# Nanobody edits at the surface of a Streptomyces WhiB regulator

A lone aspartate stands out among the leucines and basic side chains of this mostly helical site on a Streptomyces WhiB family transcriptional regulator. The binder is a nanobody, numbered sequentially along its chain. All structures and binding outcomes are computed, not measured.

Target: MSETRGIATAQMPNWRTLAACADVVDPDVMFPKPSDAAGTARAKAVCSHCPVRDLCLADALADEGGKTKDRRHGVLGGLTPAQRYGLYNRLRMRQKKQAAA

Starting design: QVQLQESGGGLVQPGGSLRLSCAASGSKGVTIAWGWYRQTPGNQRELVATITLTGITTYADSLKGRFTISRENAENTVYLQMNSLKPEDTAIYYCKYETLDDSDRYEDYWGQGTQVTVSS

Computed backbone of the complex, before any changes:
């Protein structure tokens, strides 16, 4: 639902139509299994030249919230579920530090 | 290889304004945060402002309200709007990109710096 789309949507509406993965014939390419290193590399290659990679990543993080890595899916914004979970934790710790100061 | 280019510095009178920009070129991992730092001779580089991928901003306490960090997603560019400039704001200003690469490594990239001089 729409609340998590705020910053990315407000800055560039319709950004999803610009995504590199919108042209992928087989959408399962973006959902490799965690153990599939070659599949992961292929998905990341799709994202590597995406003009909206940062927006996609920010949107995915907002939508996923505090989900653990096994409840995140697919390569989004060039990052795997495990990488997005790690990034979520890093950004959360930065925000907690700022709130305590 | 990543290259960061600052622009917008220069000489300005007290009370004036400047807008710094920093553009990235070259291949890099995913950028997760952007920052502006400044340095005067003989001192350590100090934080001015940061903005994260999710839009969370941080400012040095003494600069809050006078400086605004922003970014443009489509251009991979970060900006620093500096208003009500004072002589003590004279420094070399550096942009910083924080990235996460394919090997799960966090890397910092720094620009070459742009001189800001506030003088009557």
């Amino acid at each position: 639902m729409s609340e998590t789309r705020g910053i990315a949507t407000a800055q560039m509406p319709n950004w999803r139509t610009l995504a590199a993965c919108a042209d992928v014939v087989d959408p399962d390419v973006m959902f490799p299994k965690p153990s599939d290193a070659a599949g992961t590399a292929r998905a990341k290659a799709v994202c590597s030249h995406c003009p909206v990679r940062d927006l996609c990543l920010a949107d995915a993080l907002a939508d996923e919230g505090g989900k653990t890595k096994d409840r995140r899916h697919g390569v989004l914004g060039g990052l795997t579920p495990a990488q997005r979970y790690g990034l979520y934790n890093r950004l959360r710790m930065r925000q907690k530090k700022q709130a305590a100061a | 290889q990543v290259q960061l280019q600052e622009s917008g510095g220069g000489l300005v009178q007290p009370g004036g304004s400047l807008r710094l920009s920093c553009a990235a070129s070259g291949s890099k991992g995913v950028t997760i945060a952007w920052g502006w730092y400044r340095q005067t001779p003989g001192n350590q580089r100090e934080l001015v402002a940061t903005i994260t991928l999710t839009g969370i901003t941080t400012y040095a306490d003494s600069l809050k309200g006078r400086f605004t960090i922003s970014r443009e997603n489509a251009e991979n560019t970060v900006y620093l709007q500096m208003n009500s400039l004072k002589p003590e704001d004279t420094a070399i200003y550096y942009c910083k990109y924080e990235t996460l690469d394919d090997s799960d490594r966090y890397e910092d990239y720094w620009g070459q710096g742009t001189q800001v001089t506030v003088s009557s």

Initially, the binder's CDR1 and CDR2 cover several target leucines, while its framework Arg71 pairs with that aspartate, Asp54. CDR3 reaches the target's Lys44, Leu79, Gln83, Arg90 and Arg94. Each trial is compared with the working design, the best so far.

## Trial 1. Positions 53 and 100

With threonine in place of Leu53 (CDR2) and alanine in place of Leu100 (CDR3), predicted affinity decreases sharply. The leucines rest against the target's Asp54, Leu57 and Ala58, and its Leu79, respectively. The variant has no reliable pose, perhaps because both edits remove nonpolar surface.

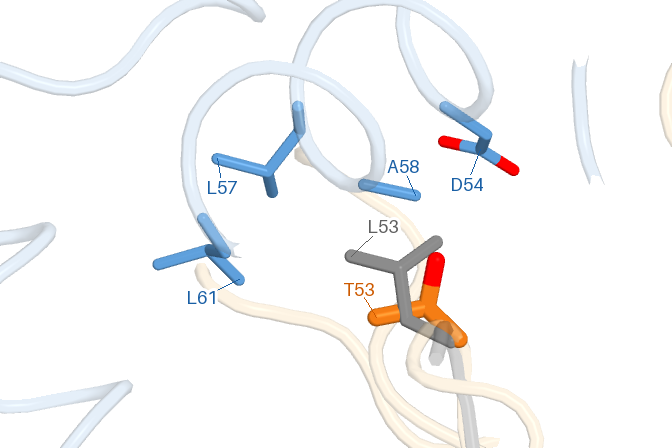
Threonine in place of Leu53, overlaid on the earlier pose near target Asp54, Leu57, Ala58 and Leu61, with the old side chain gray, the new orange and the target blue. Dashes in these pictures mark polar contacts in a single prediction; the text counts only contacts that most of the models share.

## Trial 2. Positions 32 and 106

Glutamate in place of Ile32 (CDR1) and aspartate in place of Tyr106 (CDR3) bring a large decrease in predicted affinity. Ile32 covers target Leu87, and Tyr106 lies against target Arg90. No dependable complex emerges. Despite the nearby arginines, carboxylates probably substitute poorly for this packing.

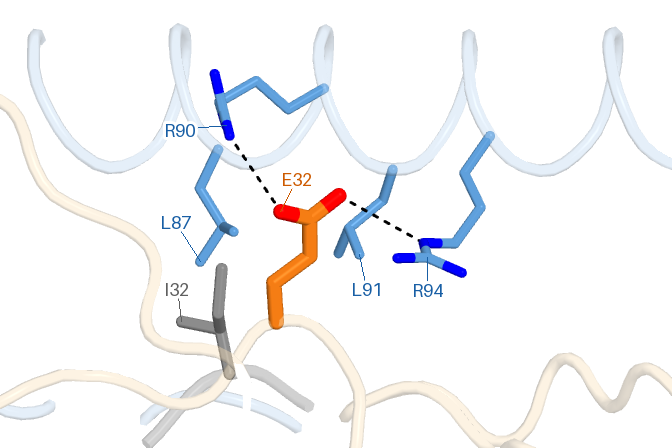
Glutamate in place of Ile32, beside target Leu87, Arg90, Leu91 and Arg94.

## Trial 3. Positions 30, 54 and 106

Predicted affinity decreases steeply with isoleucine in place of Val30 (CDR1), serine in place of Thr54 (CDR2) and arginine in place of Tyr106. Val30 contacts target Arg53 and Leu57, whereas Thr54 only grazes the surface. The new pose is uncertain, though an arginine facing target Arg90 could be repelled.

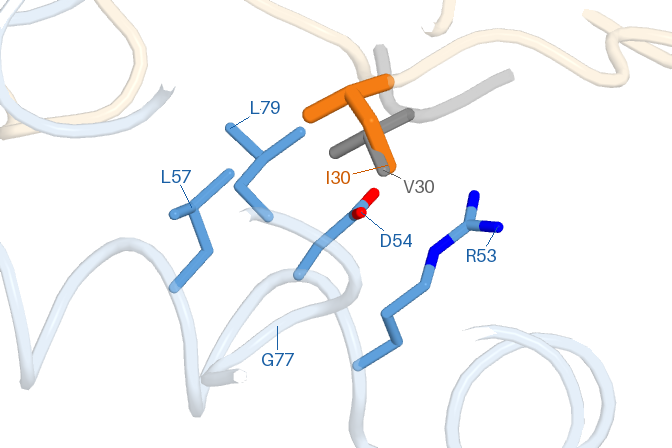
Isoleucine in place of Val30, near target Arg53, Leu57 and Leu79.

## Trial 4. Positions 55, 102 and 106

This trial puts valine in place of Gly55 (CDR2), with glutamate in place of Asp102 and phenylalanine in place of Tyr106 (CDR3), and predicted affinity decreases. Val55 reaches target Gly6, Phe106 adds target Leu87, and target Arg90 gains salt bridges. However, Glu102 loses the bridge to target Lys44, and binder Gly29 loses its backbone hydrogen bond to target Arg53. These losses may outweigh the gains.

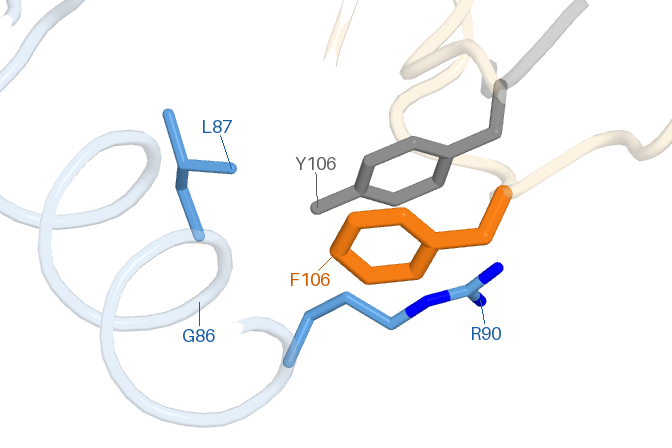
Phenylalanine in place of Tyr106, beside target Gly86, Leu87 and Arg90.

## Trial 5. Positions 28, 56 and 101

Glutamine in place of Lys28 (CDR1), valine in place of Ile56 (CDR2) and asparagine in place of Asp101 (CDR3) leave predicted affinity essentially unchanged. Positions 28 and 101 make little contact before or after, and Val56 loosens its hold on target Gln95. Binder Asp102 loses its bridge to target Lys44, suggesting that this pair is dispensable. The starting sequence remains the working design.

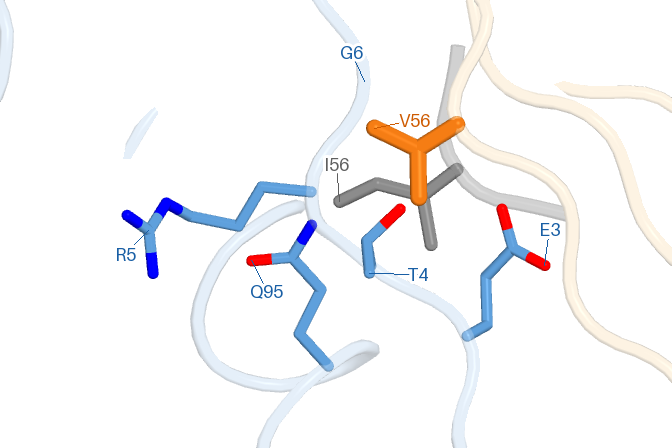
Valine in place of Ile56, near target Glu3, Thr4 and Gln95.

## Trial 6. Positions 100 and 104

With isoleucine in place of Leu100 and glycine in place of Asp104, both in CDR3, predicted affinity increases. Ile100 still covers target Leu79, while Gly104 gives up most contact with target Gln83. Binder Asp102 trades its salt bridge with target Lys44 for a backbone hydrogen bond. Glycine may let the loop settle differently, although neither edit is tested alone. Both enter the working design.

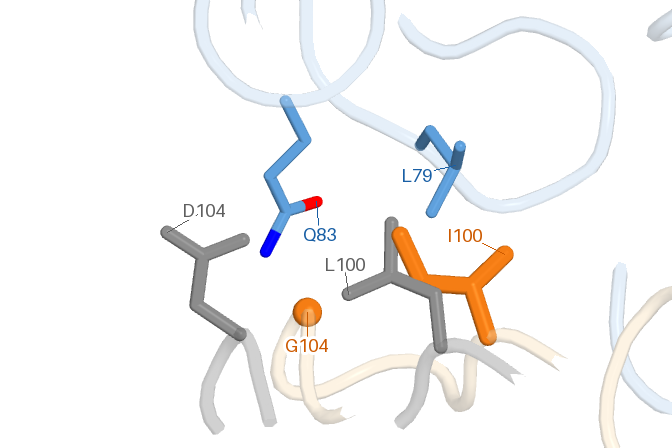
Isoleucine in place of Leu100 and glycine in place of Asp104, with target Leu79 and Gln83.

## Trial 7. Positions 102, 103 and 106

Predicted affinity decreases with glutamate in place of Asp102, lysine in place of Ser103 and histidine in place of Tyr106, all in CDR3. Contacts with target Lys44 and Arg90 persist, but position 103 loses a backbone hydrogen bond to target Gln83. The added positive charge may also suit this basic surface poorly.

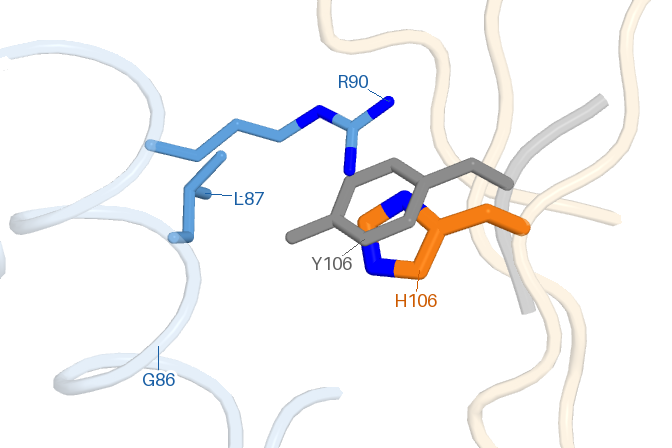
Histidine in place of Tyr106, beside target Gly86, Leu87 and Arg90.

## Trial 8. Positions 101, 102 and 104

Alanine in place of Asp101, asparagine in place of Asp102 and phenylalanine in place of Gly104 produce a large decrease in predicted affinity. Of the original residues, only Asp102 makes a firm contact, with target Lys44. The variant cannot be placed confidently; possible causes include the lost negative charge and a ring crowding the loop.

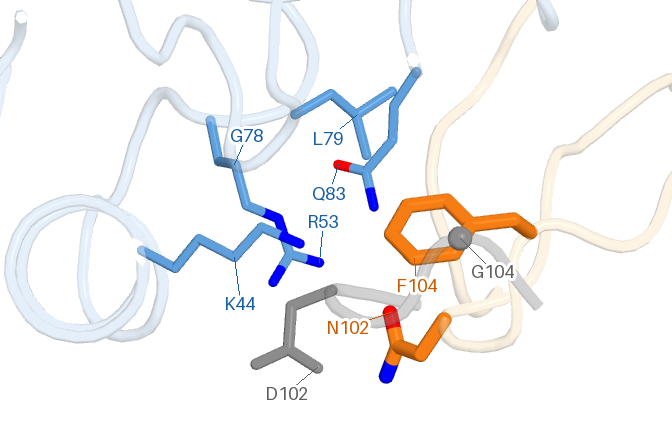
Phenylalanine in place of Gly104 and asparagine in place of Asp102, near target Lys44, Leu79 and Gln83.

## Trial 9. Positions 53 and 56

In CDR2, valine in place of Leu53 and threonine in place of Ile56 increase predicted affinity. The pose shifts: position 53 moves from target Leu57 and Ala58 to Asp54 and Leu57, and binder Val30 leaves Leu57. Position 56 stays marginal near target Gln95. A shorter hydrophobe may seat the loop better. The working design takes both edits.

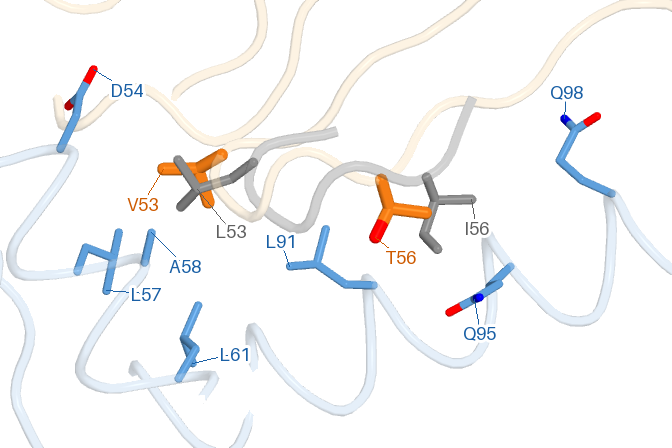
Valine in place of Leu53 and threonine in place of Ile56, with target Asp54, Leu57, Ala58 and Gln95.

## Trial 10. Positions 30 and 54

Given glutamine in place of Val30 and histidine in place of Thr54, predicted affinity decreases markedly. Gln30 keeps target Arg53 and hydrogen bonds to the backbone of target Gly77, while position 54 moves from target Leu61 to Ala62. Binder Thr58 loses target Gln98. These contacts do not readily explain so large a decrease.

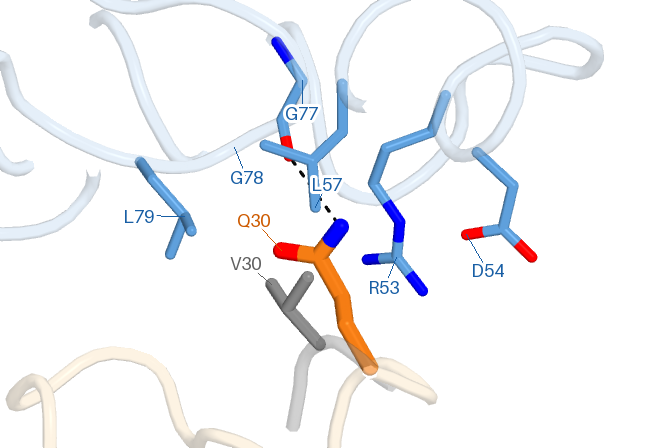
Glutamine in place of Val30, near target Arg53, Gly77 and Leu79.

## Trial 11. Positions 32, 58 and 103

Predicted affinity increases with valine in place of Ile32 (CDR1), asparagine in place of Thr58 (CDR2) and tyrosine in place of Ser103 (CDR3). As before, position 32 covers target Leu87, position 58 meets target Gln98, and position 103 only brushes target Gln83. The contacts leave the gain unexplained. All three edits are carried forward.

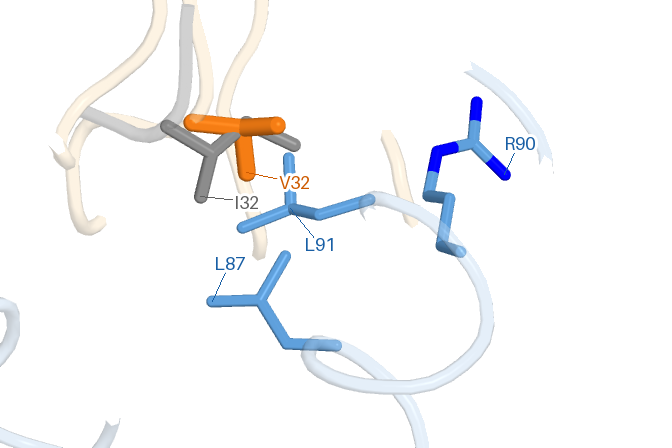
Valine in place of Ile32, beside target Leu87, Arg90 and Leu91.

## Trial 12. Positions 53, 58 and 100

Isoleucine in place of Val53, threonine in place of Asn58 and leucine in place of Ile100 decrease predicted affinity. Each keeps its target partners, and Thr58 even adds a hydrogen bond to target Gln98. Binder Val30 shifts from target Gly78 to Leu57. Fine differences in shape may matter more than the extra bond.

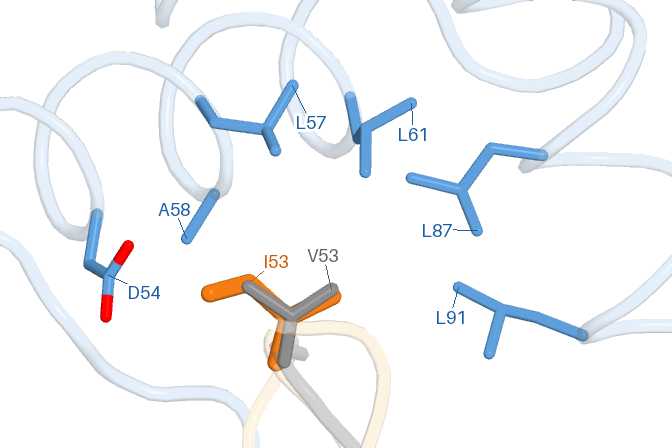
Isoleucine in place of Val53, near target Asp54, Leu57 and Ala58.

## Trial 13. Positions 29 and 104

With tyrosine in place of Gly29 (CDR1) and threonine in place of Gly104 (CDR3), predicted affinity holds about level. Position 29 loses its backbone hydrogen bond to target Arg53. Thr104 hydrogen bonds to target Gln83, and binder Asp102 returns to a salt bridge with target Lys44. Gains and losses may cancel, and neither edit is kept.

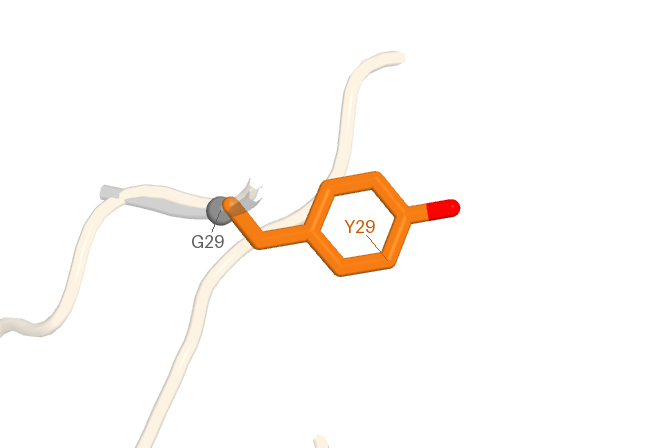
Tyrosine in place of Gly29, with no target residue near enough to draw.

## Trial 14. Positions 54 and 98

Alanine in place of Thr54 (CDR2) and arginine in place of Glu98 (CDR3) sharply decrease predicted affinity. Thr54 makes only light contact, but Glu98 forms a salt bridge with target Arg94. No reliable pose remains, plausibly because the charge reversal turns attraction into repulsion.

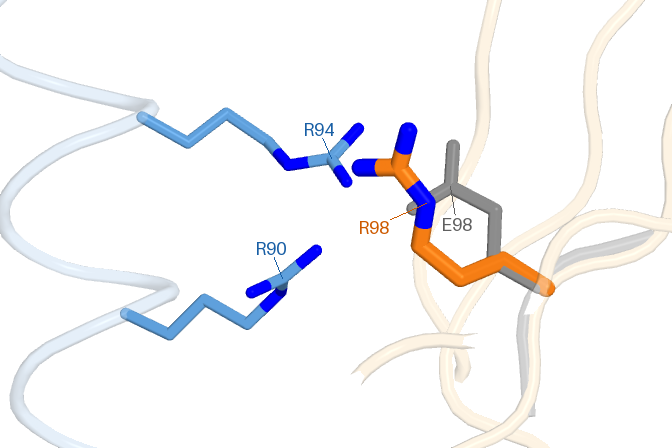
Arginine in place of Glu98, overlaid on the earlier pose beside target Arg90 and Arg94.

## Trial 15. Positions 30, 50 and 104

A large decrease in predicted affinity follows threonine in place of Val30, serine in place of Thr50 (CDR2) and arginine in place of Gly104. Val30 nestles against target Arg53, Gly78 and Leu79, while the other two are peripheral. The variant's placement is uncertain. A hydroxyl at position 30, or a bulky cation near the basic surface, could be responsible.

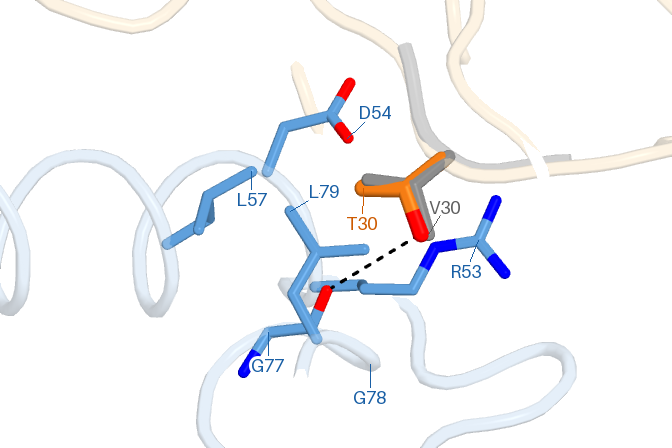
Threonine in place of Val30, near target Arg53, Gly78 and Leu79.

## Trial 16. Positions 102 and 103

Asparagine in place of Asp102 and phenylalanine in place of Tyr103 leave predicted affinity about the same. Asn102 keeps the backbone hydrogen bond to target Lys44 and also leans against it, while Phe103 stays marginal at target Gln83. Neither the charge nor the hydroxyl appears essential, and the working design stands.

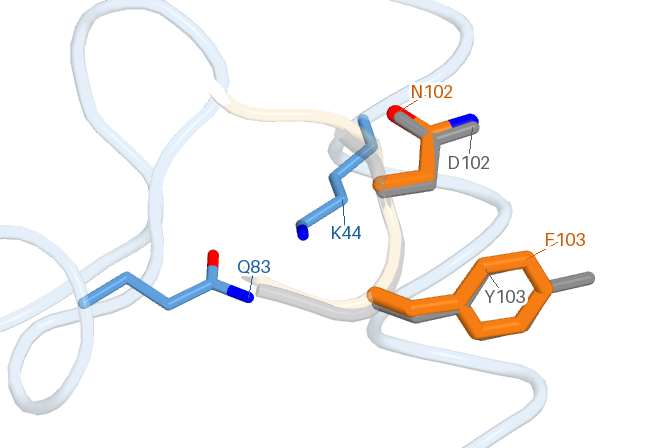
Asparagine in place of Asp102 and phenylalanine in place of Tyr103, with target Lys44 and Gln83.

## The resulting design and the target's preferences

The best design combines the edits of trials 6, 9 and 11. Its modelled interface is confident, and its predicted affinity is far above that of the start.

Final design: QVQLQESGGGLVQPGGSLRLSCAASGSKGVTVAWGWYRQTPGNQRELVATITVTGTTNYADSLKGRFTISRENAENTVYLQMNSLKPEDTAIYYCKYETIDDYGRYEDYWGQGTQVTVSS

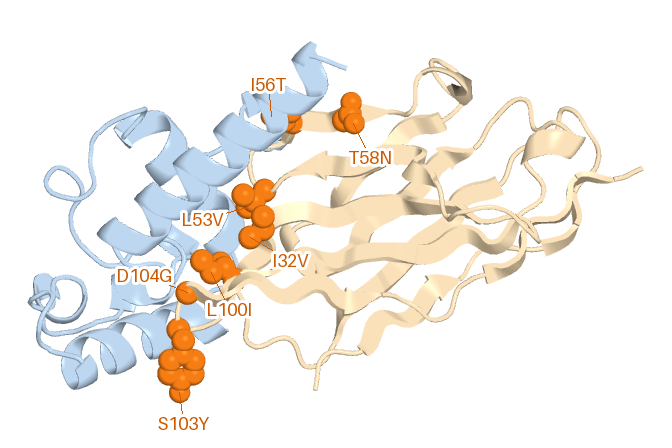
The final complex, with the target pale blue, the binder pale orange and side chains that differ from the start as orange spheres.

The predictions favor compact, branched hydrophobes on the target's leucines: binder Val30 by Leu79, Val32 on Leu87, Val53 on Leu57 and Ile100 on Leu79. Binder Thr52 meets target Leu91, and Asn58 meets target Gln98. Around this core, binder Glu98 pairs with target Arg94 and Tyr106 lies against target Arg90, while the untested Arg71 and Thr31 engage target Asp54. Position 102 reaches target Lys44 with either aspartate or asparagine.

Because edits always come in groups, the cautions are inferences. The predictions disfavor polar residues at the hydrophobic positions, new positive charge in CDR3, glutamate at 102 and large side chains at 104. Every variant replacing the binder's Val30, Thr54 or Tyr106 has lower predicted affinity, so these are best retained.